Antibody Fv design against a Planctomycetota cyclic nucleotide-binding domain-containing protein

Target sequence: MTSFEHSSPDPVDLPDCRLYVPEPTGWKAQILTSGEKVYCFAKNPGEDYYHLILDGEVFMQKGNEIFCLRCALRQNILTRDRLFWQHRVKKN

Starting Fv: VH: QVQLQQSAAELARPGASVKMSCKASGYDFRFFEMHWIKQRPGQGLEWIGYILPVDDDTEYNQKFRDKTTLTADKSSSTAYMQLSSLTSEDSAVYYCARTEQGNNGNFYWGQGTLVTVSA VL: QAVVTQESALTTSPGETVTLTCRSSTGAVTTSNAANWVQEKPDHLFTGLIGGTSSRTPGVPARFSGSLIGDKAALTITGAQTEDEAIYFCALRYDSHRVFGGGTKLTVL

Folding the sequences together gives this model.
């Protein structure tokens, strides 16, 4: 942990967890609340099986396709690139 | 378009077994539960169980655990239910029904398979 | 074993609002029970209407809505139509299992 003595509007010791959807049409971010067993539609690298999305887990859905956040990031469904927000004002 | 096409009616004798099918189209068969429901004449609906094809996970209503076997063939997008040791109490219409998606729990229903057990 | 109870029959008129209910023997119905509503029309024609308590299946008319009212799940038909005459089943989830109610025969006169 790096210690620095700067004043900040946000806590400087928290990771930045903001996520953006570059191509938002049709995508929804949801929390699994059904209690049903739900699988991510992608495998993690090196795994020979599909992995579960757990109750309370945030996931991405487009139509019938469901992805956990990690697989969504890997497939560029999500990004951490903050520059994405700049485009919404300029498209007018 | 989600479609569930069930196999033709079955006529069987007591003590025999029958195996019926439910062929799915219009979605990724692997990732959604396929449920089976029984309807006897003049009676309501009874939930039998489900299979989740991606991992072959099954759950059964305890009443049907020794009566039924649920399987799935991912390559043909087809779910199967086998009924064993048939009695007259097994005469019914049997439905497959798939969950809609994610949190919603909606079902799409097949057209049903009539099973008639007579001596 | 949980028992799910519905009204056996209800009568309404075209244009009226009618509410069908679904009670659990185990206590208040919550979103964890993922209430499901299914319409049966003649010759065993089943159409899913509502899942997850309130989510309408795509293609189902907007006059059908699902909710929790008091301790029960509810299906409300706002502006009933003659074609809504049918038997309506609810199903409640308990862990990984489902239990159907006995069904409500809705008559529209």
């Amino acid at each position: 942990m790096t210690s620095f003595e700067h004043s900040s509007p946000d806590p400087v010791d928290l990771p930045d967890c903001r996520l953006y959807v570059p191509e938002p049409t049709g995508w929804k971010a949801q929390i699994l609340t059904s209690g049903e067993k739900v699988y991510c539609f992608a495998k993690n690298p090196g795994e020979d099986y599909y992995h579960l999305i757990l109750d309370g887990e945030v996931f991405m859905q487009k139509g019938n396709e469901i992805f956990c956040l990690r697989c969504a990031l890997r497939q560029n469904i999500l990004t951490r690139d903050r520059l994405f927000w700049q485009h919404r004002v300029k498209k007018n | 378009q989600v479609q569930l096409q069930q196999s033709a009616a079955e006529l069987a004798r007591p003590g025999a077994s029958v195996k019926m099918s439910c062929k799915a189209s219009g979605y990724d068969f692997r990732f959604f539960e396929m449920h089976w429901i029984k309807q006897r004449p003049g009676q309501g609906l009874e939930w039998i169980g489900y299979i989740l094809p991606v991992d072959d996970d099954t759950e059964y209503n305890q009443k049907f655990r020794d009566k039924t076997t649920l399987t799935a063939d991912k390559s043909s997008s087809t779910a199967y239910m086998q009924l064993s040791s048939l009695t007259s109490e097994d005469s019914a219409v049997y439905y497959c029904a798939r969950t809609e998606q994610g949190n919603n729990g909606n079902f799409y229903w097949g057209q049903g398979t009539l099973v008639t057990v007579s001596a | 074993q949980a028992v799910v109870t519905q009204e056996s029959a209800l009568t309404t008129s075209p244009g009226e609002t009618v509410t069908l209910t679904c009670r659990s023997s185990t206590g208040a119905v919550t979103t964890s029970n993922a209430a499901n509503w299914v319409q049966e029309k003649p010759d065993h024609l089943f159409t899913g209407l509502i899942g997850g308590t309130s989510s309408r299946t795509p293609g189902v008319p907007a006059r059908f809505s699902g909710s929790l009212i008091g301790d029960k799940a509810a299906l409300t038909i706002t502006g009933a139509q003659t074609e809504d005459e049918a038997i309506y089943f609810c199903a409640l989830r308990y862990d990984s299992h489902r239990v159907f109610g006995g069904g409500t025969k809705l008559t529209v006169l």

The site centred on the target loop from S34 to F41, together with target Y50 and N64. Heavy-chain CDR-H1 and CDR-H2 covered target K37, Y39, F41 and Y50, CDR-H3 reached the backbone around target S34, and light-chain R93 and R98 formed salt bridges with target E36. Numbering is sequential along each chain. All structures and binding effects here are computed estimates that would need confirming by experiment.

1. Think of heavy-chain F32→N + N103→K as a predicted downgrade to binding. Heavy-chain F32 had rested against target F41 and N64, while heavy-chain N103 had hydrogen-bonded to the backbone of target I31, T33 and S34. The variant could not be placed reliably. Losing either the aromatic surface or the compact amide could have been responsible.

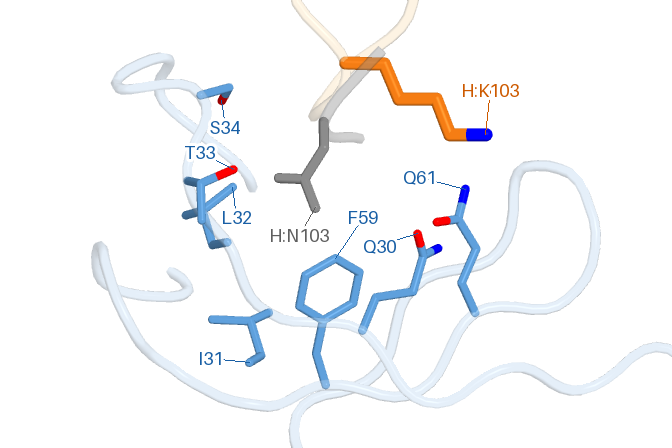
Heavy-chain N103→K near target I31, L32, T33 and S34, with the old side chain gray, the new one orange and target residues blue. Only one of the repeated predictions is pictured each time, with dashes for its possible hydrogen bonds; only those that persist from model to model count as bonds in the text.

2. As a result of heavy-chain L52→M + V54→G + light-chain R93→K + R98→K, predicted affinity decreased. No dependable pose emerged. Glycine removed the side chain that had touched target Y39 and Y50, and methionine put a more flexible one beside target K37 and Y39. The lysines kept the charge facing target E36 but lacked arginine's broad hydrogen-bonding group.

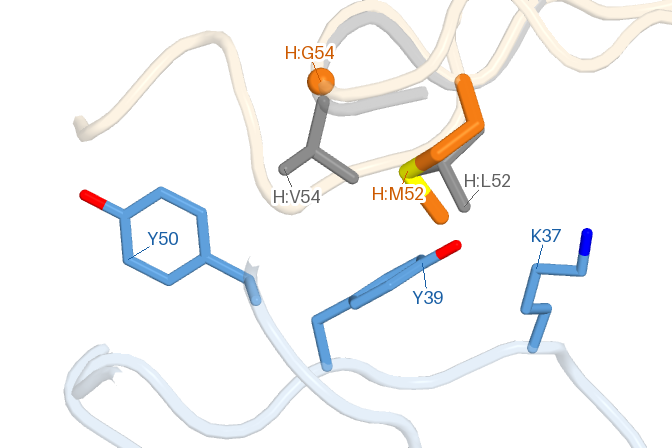
Heavy-chain L52→M + V54→G laid onto the earlier pose, with target K37, Y39 and Y50.

3. Versus the incumbent, heavy-chain D55→G was predicted to bind better. This CDR-H2 aspartate had made a salt bridge with target K37 and a hydrogen bond with target Y39, which glycine only grazed. Heavy-chain D57, already paired with K37, now lay against both residues and took over the hydrogen bond. Removing a neighbouring acid may have let it settle there, outweighing lost contacts at heavy-chain F31 and N103. This variant became the incumbent.

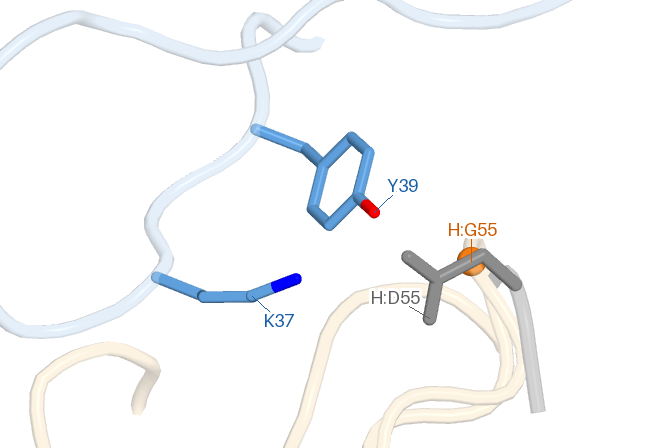
Heavy-chain D55→G with target K37 and Y39.

4. In the computational screen, heavy-chain V54→F + E100→H was predicted to weaken binding greatly. Heavy-chain V54 had sat against target Y39 and Y50, and heavy-chain E100 against target N64. Both replacements introduced rigid rings that may have fitted poorly, but the complex was too uncertain to show which mattered.

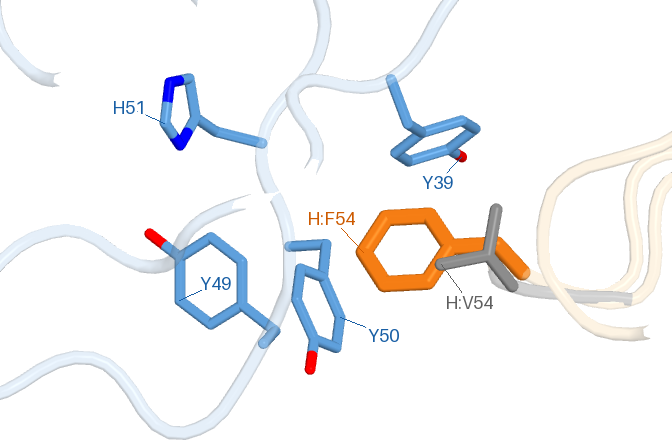
Heavy-chain V54→F laid onto the earlier pose, with target Y39, Y49, Y50 and H51.

5. Heavy-chain F31→L + D57→Y amounted to a large predicted downgrade. Leucine stayed hydrophobic but gave up the flat ring that had met target F41 and Y50. Tyrosine removed the carboxylate serving target K37 and Y39. Either loss could explain why the model found no convincing arrangement.

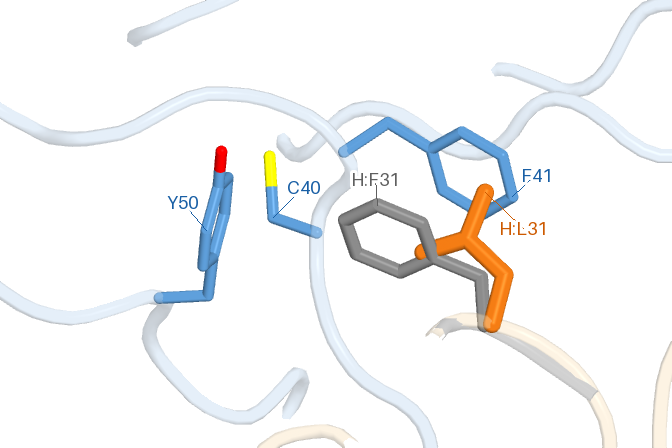
Heavy-chain F31→L laid onto the earlier pose, with target C40, F41 and Y50.

6. With heavy-chain V54→P + D57→Y, predicted affinity fell sharply. The binding mode was again unresolved. Proline could have distorted CDR-H2 beside target Y39 and Y50, while tyrosine again displaced the acid facing target K37. The repeat cast suspicion on that tyrosine without isolating it.

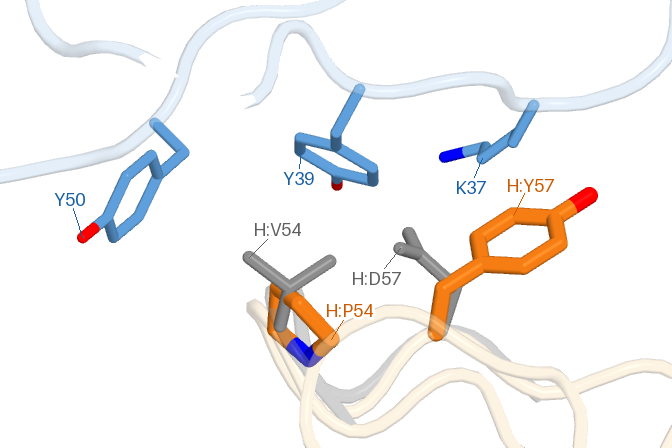
Heavy-chain V54→P + D57→Y laid onto the earlier pose, with target K37, Y39 and Y50.

7. Against the incumbent, heavy-chain F32→L + light-chain R93→Y + D95→Y + S96→D was predicted to bind far worse. Heavy-chain F32 had contacted target N64. Light-chain R93 and D95 had only brushed the target around E36, to which the light-chain S96 backbone hydrogen-bonded. New rings and an acid beside that glutamate may have brought crowding and repulsion, though no trustworthy pose was available to check.

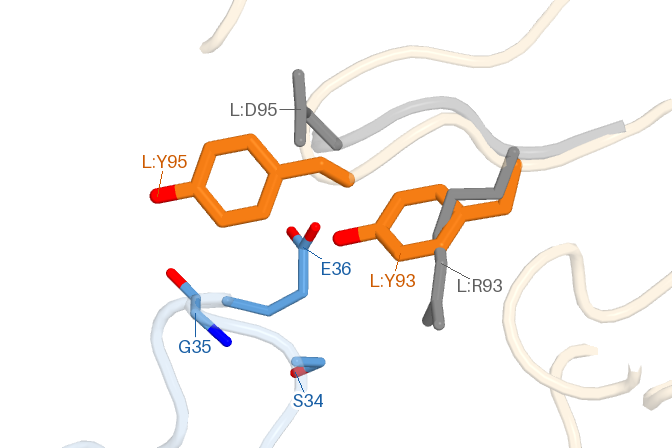
Light-chain R93→Y + D95→Y laid onto the earlier pose, with target S34, G35 and E36.

8. The screen predicted that heavy-chain F32→Y would weaken binding severely. Adding just a hydroxyl to the ring beside target N64 left the Fv without a well-defined placement. That modest contact did not explain so large an effect. The ring may have occupied a snug space with no room or partner for a polar tip.

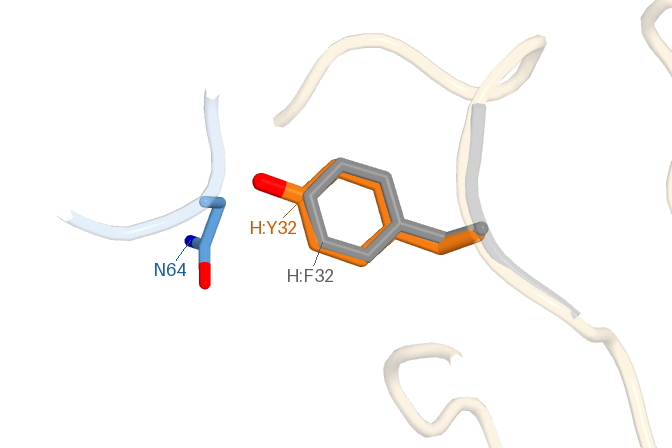
Heavy-chain F32→Y laid onto the earlier pose, with target N64.

9. Think of heavy-chain E100→Q + G105→K as a predicted upgrade. In CDR-H3, glutamine kept the glutamate's contact with target N64 and added hydrogen bonds to N64, target Q61 and the target G63 backbone. An amide can donate as well as accept hydrogen bonds, which plausibly suited this neutral polar patch. Heavy-chain Y50 also gained a hydrogen bond to target E36. The lysine made no lasting target contact, although an indirect contribution remained possible. Both mutations were carried forward.

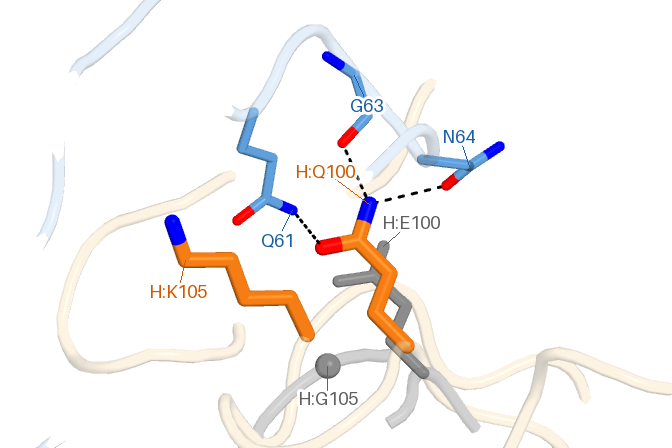
Heavy-chain E100→Q + G105→K with target Q61, G63 and N64.

10. As a result of heavy-chain V54→R + light-chain S96→H, computed affinity dropped steeply. Arginine put a long, charged side chain where valine had met target Y39 and Y50, and histidine put a ring where serine had touched target E36. The docking was unreliable, so the cost could not be assigned to either.

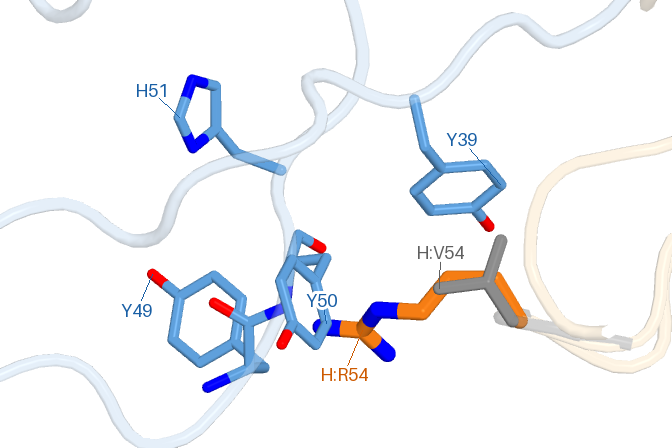
Heavy-chain V54→R laid onto the earlier pose, with target Y39, Y49, Y50 and H51.

11. Compared with the incumbent, heavy-chain L52→A + V54→I was expected to bind much worse. Both original residues had leaned on target Y39, with the valine also reaching target Y50. Alanine removed much of that hydrophobic cover, and a slightly larger neighbour apparently could not compensate. No credible complex was obtained.

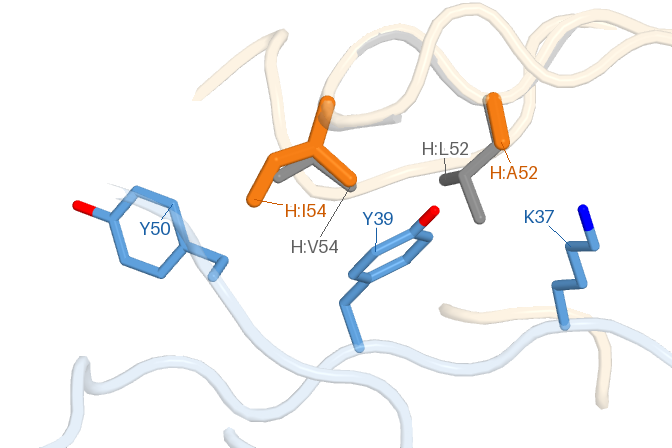
Heavy-chain L52→A + V54→I laid onto the earlier pose, with target K37, Y39 and Y50.

12. In the screen, heavy-chain R30→T + F31→Y + D57→L + light-chain R93→S was predicted to weaken binding greatly. These mutations removed the arginine that hydrogen-bonded to target Y50, added a hydroxyl near target F41, and removed the salt-bridge partners of target K37 and E36. With so much altered and the pose in doubt, no single cause stood out.

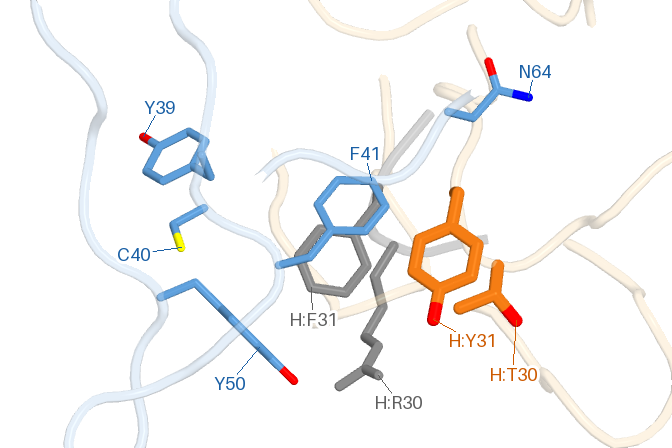
Heavy-chain R30→T + F31→Y with target Y39, F41, Y50 and N64.

13. Heavy-chain E33→Y + V54→L + light-chain D95→S + S96→K counted as a predicted upgrade. Heavy-chain E33 had sat close to the like-charged target E36, whereas tyrosine lay against it and hydrogen-bonded to the target K37 backbone. Leucine kept the contacts with target Y39 and Y50. Light-chain S95 turned a glancing contact into a hydrogen bond with the target S34 backbone, and light-chain K96 lay along target G35 and E36. Less negative charge around E36 probably helped, though no mutation was tested alone. The salt bridge from heavy-chain D57 to target K37 was lost, as were hydrogen bonds from heavy-chain R30 to target Y50 and heavy-chain Q100 to target Q61. All four mutations entered the incumbent.

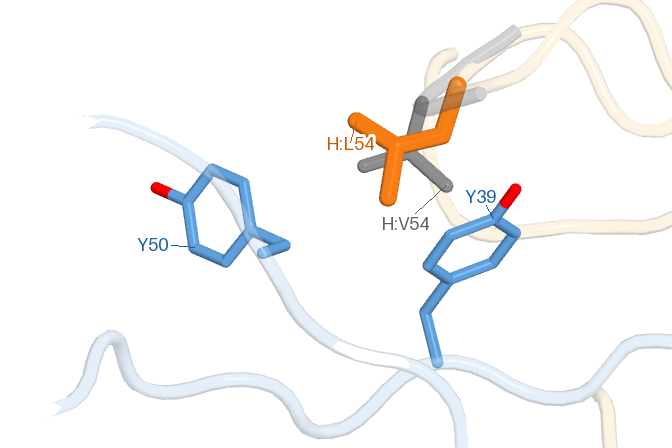
Heavy-chain V54→L with target Y39 and Y50.

14. With heavy-chain L54→Y + G55→I + light-chain R93→P + S95→T, predicted affinity decreased heavily. The model could not settle on a pose. The heavy-chain mutations added bulk beside target Y39. In CDR-L3, proline removed a salt bridge to target E36, and threonine added a methyl group to the residue bonded to target S34. Crowding, lost charge pairing or altered loop shape could each have contributed.

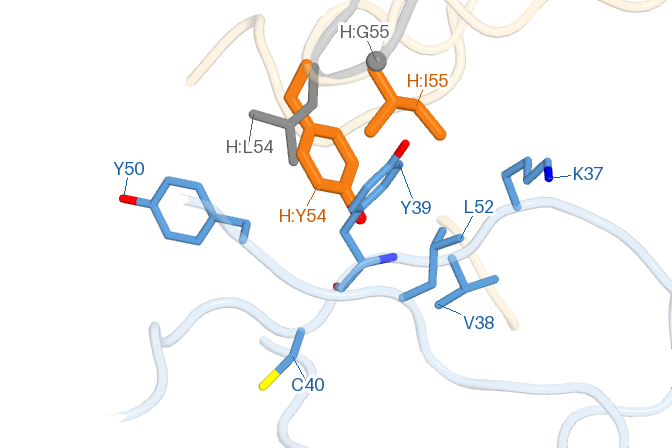
Heavy-chain L54→Y + G55→I laid onto the earlier pose, with target K37, Y39 and Y50.

15. Versus the incumbent, heavy-chain G55→A + light-chain R93→Y was predicted to bind far worse. Alanine made fuller contact with target Y39, and tyrosine touched target S34 and E36 and hydrogen-bonded to their backbones. However, the arginine's salt bridge went, heavy-chain Y50 disengaged from target E36, and heavy-chain L52 left target K37. The new contacts seemed a poor exchange for those around the glutamate.

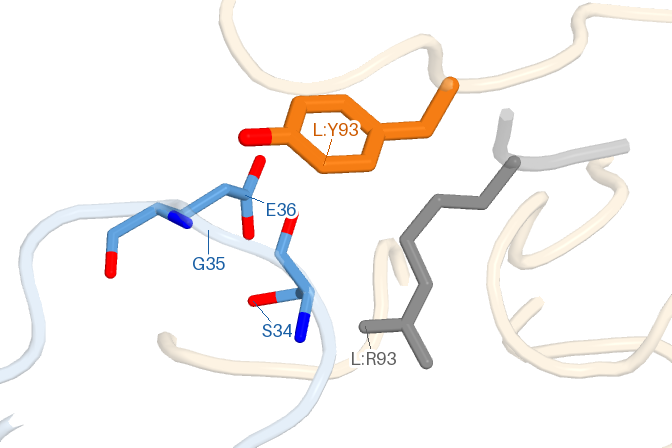
Light-chain R93→Y with target S34, G35 and E36.

16. The screen predicted that heavy-chain F32→I would weaken binding substantially. Isoleucine did not maintain the ring's contact with target N64. Heavy-chain R30, F31 and Y33 gained contacts, but heavy-chain Y50 let go of target E36 and heavy-chain D57 lost its hydrogen bond to target Y39. These scattered shifts suggested that phenylalanine helped position the wider binding surface.

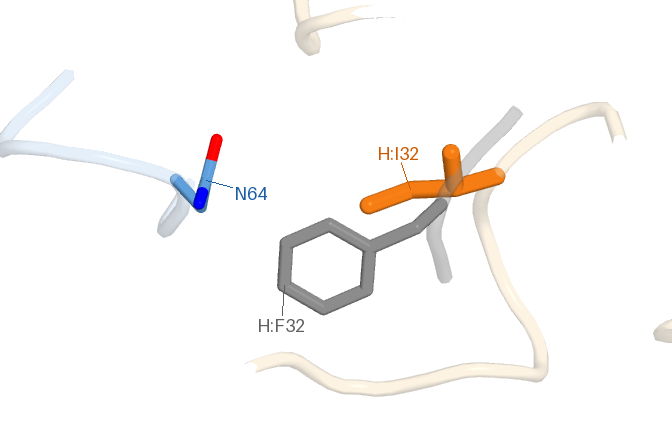
Heavy-chain F32→I with target N64.

The best design was variant 13, which had a confidently modelled interface and was predicted to bind far better than the start. It carried heavy-chain E33→Y + V54→L + D55→G + E100→Q + G105→K and light-chain D95→S + S96→K.

Final Fv: VH: QVQLQQSAAELARPGASVKMSCKASGYDFRFFYMHWIKQRPGQGLEWIGYILPLGDDTEYNQKFRDKTTLTADKSSSTAYMQLSSLTSEDSAVYYCARTQQGNNKNFYWGQGTLVTVSA VL: QAVVTQESALTTSPGETVTLTCRSSTGAVTTSNAANWVQEKPDHLFTGLIGGTSSRTPGVPARFSGSLIGDKAALTITGAQTEDEAIYFCALRYSKHRVFGGGTKLTVL

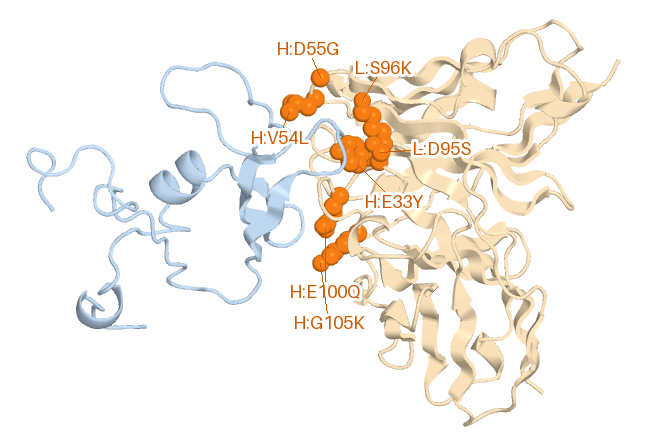
The whole final complex, with the target pale blue, the binder pale orange and side chains that differ from the start as orange spheres.

The predictions favored surrounding target E36 with basic residues and tyrosines: light-chain R93 and R98 for salt bridges, light-chain K96 alongside, and heavy-chain Y33 and Y50 against it. Nearby, a small hydroxyl at light-chain S95 suited the target S34 backbone.

Target Y39, F41 and Y50 were best served by hydrophobic cover from heavy-chain F31, L52 and L54, with heavy-chain D57 hydrogen-bonding to Y39 and glycine at heavy-chain position 55. Around target Q61, G63 and N64, the models favored neutral amides at heavy-chain Q100, Q101 and N103, with Q101 also reaching the target Y39 backbone, and phenylalanine at heavy-chain position 32.

The clearest predicted liability was replacing heavy-chain F32, since tyrosine and isoleucine were each very costly alone. On evidence from combined mutations only, the predictions also argued against acids near target E36, replacing light-chain R93 or heavy-chain F31, L52 or D57, and placing rings, charge or glycine at heavy-chain position 54.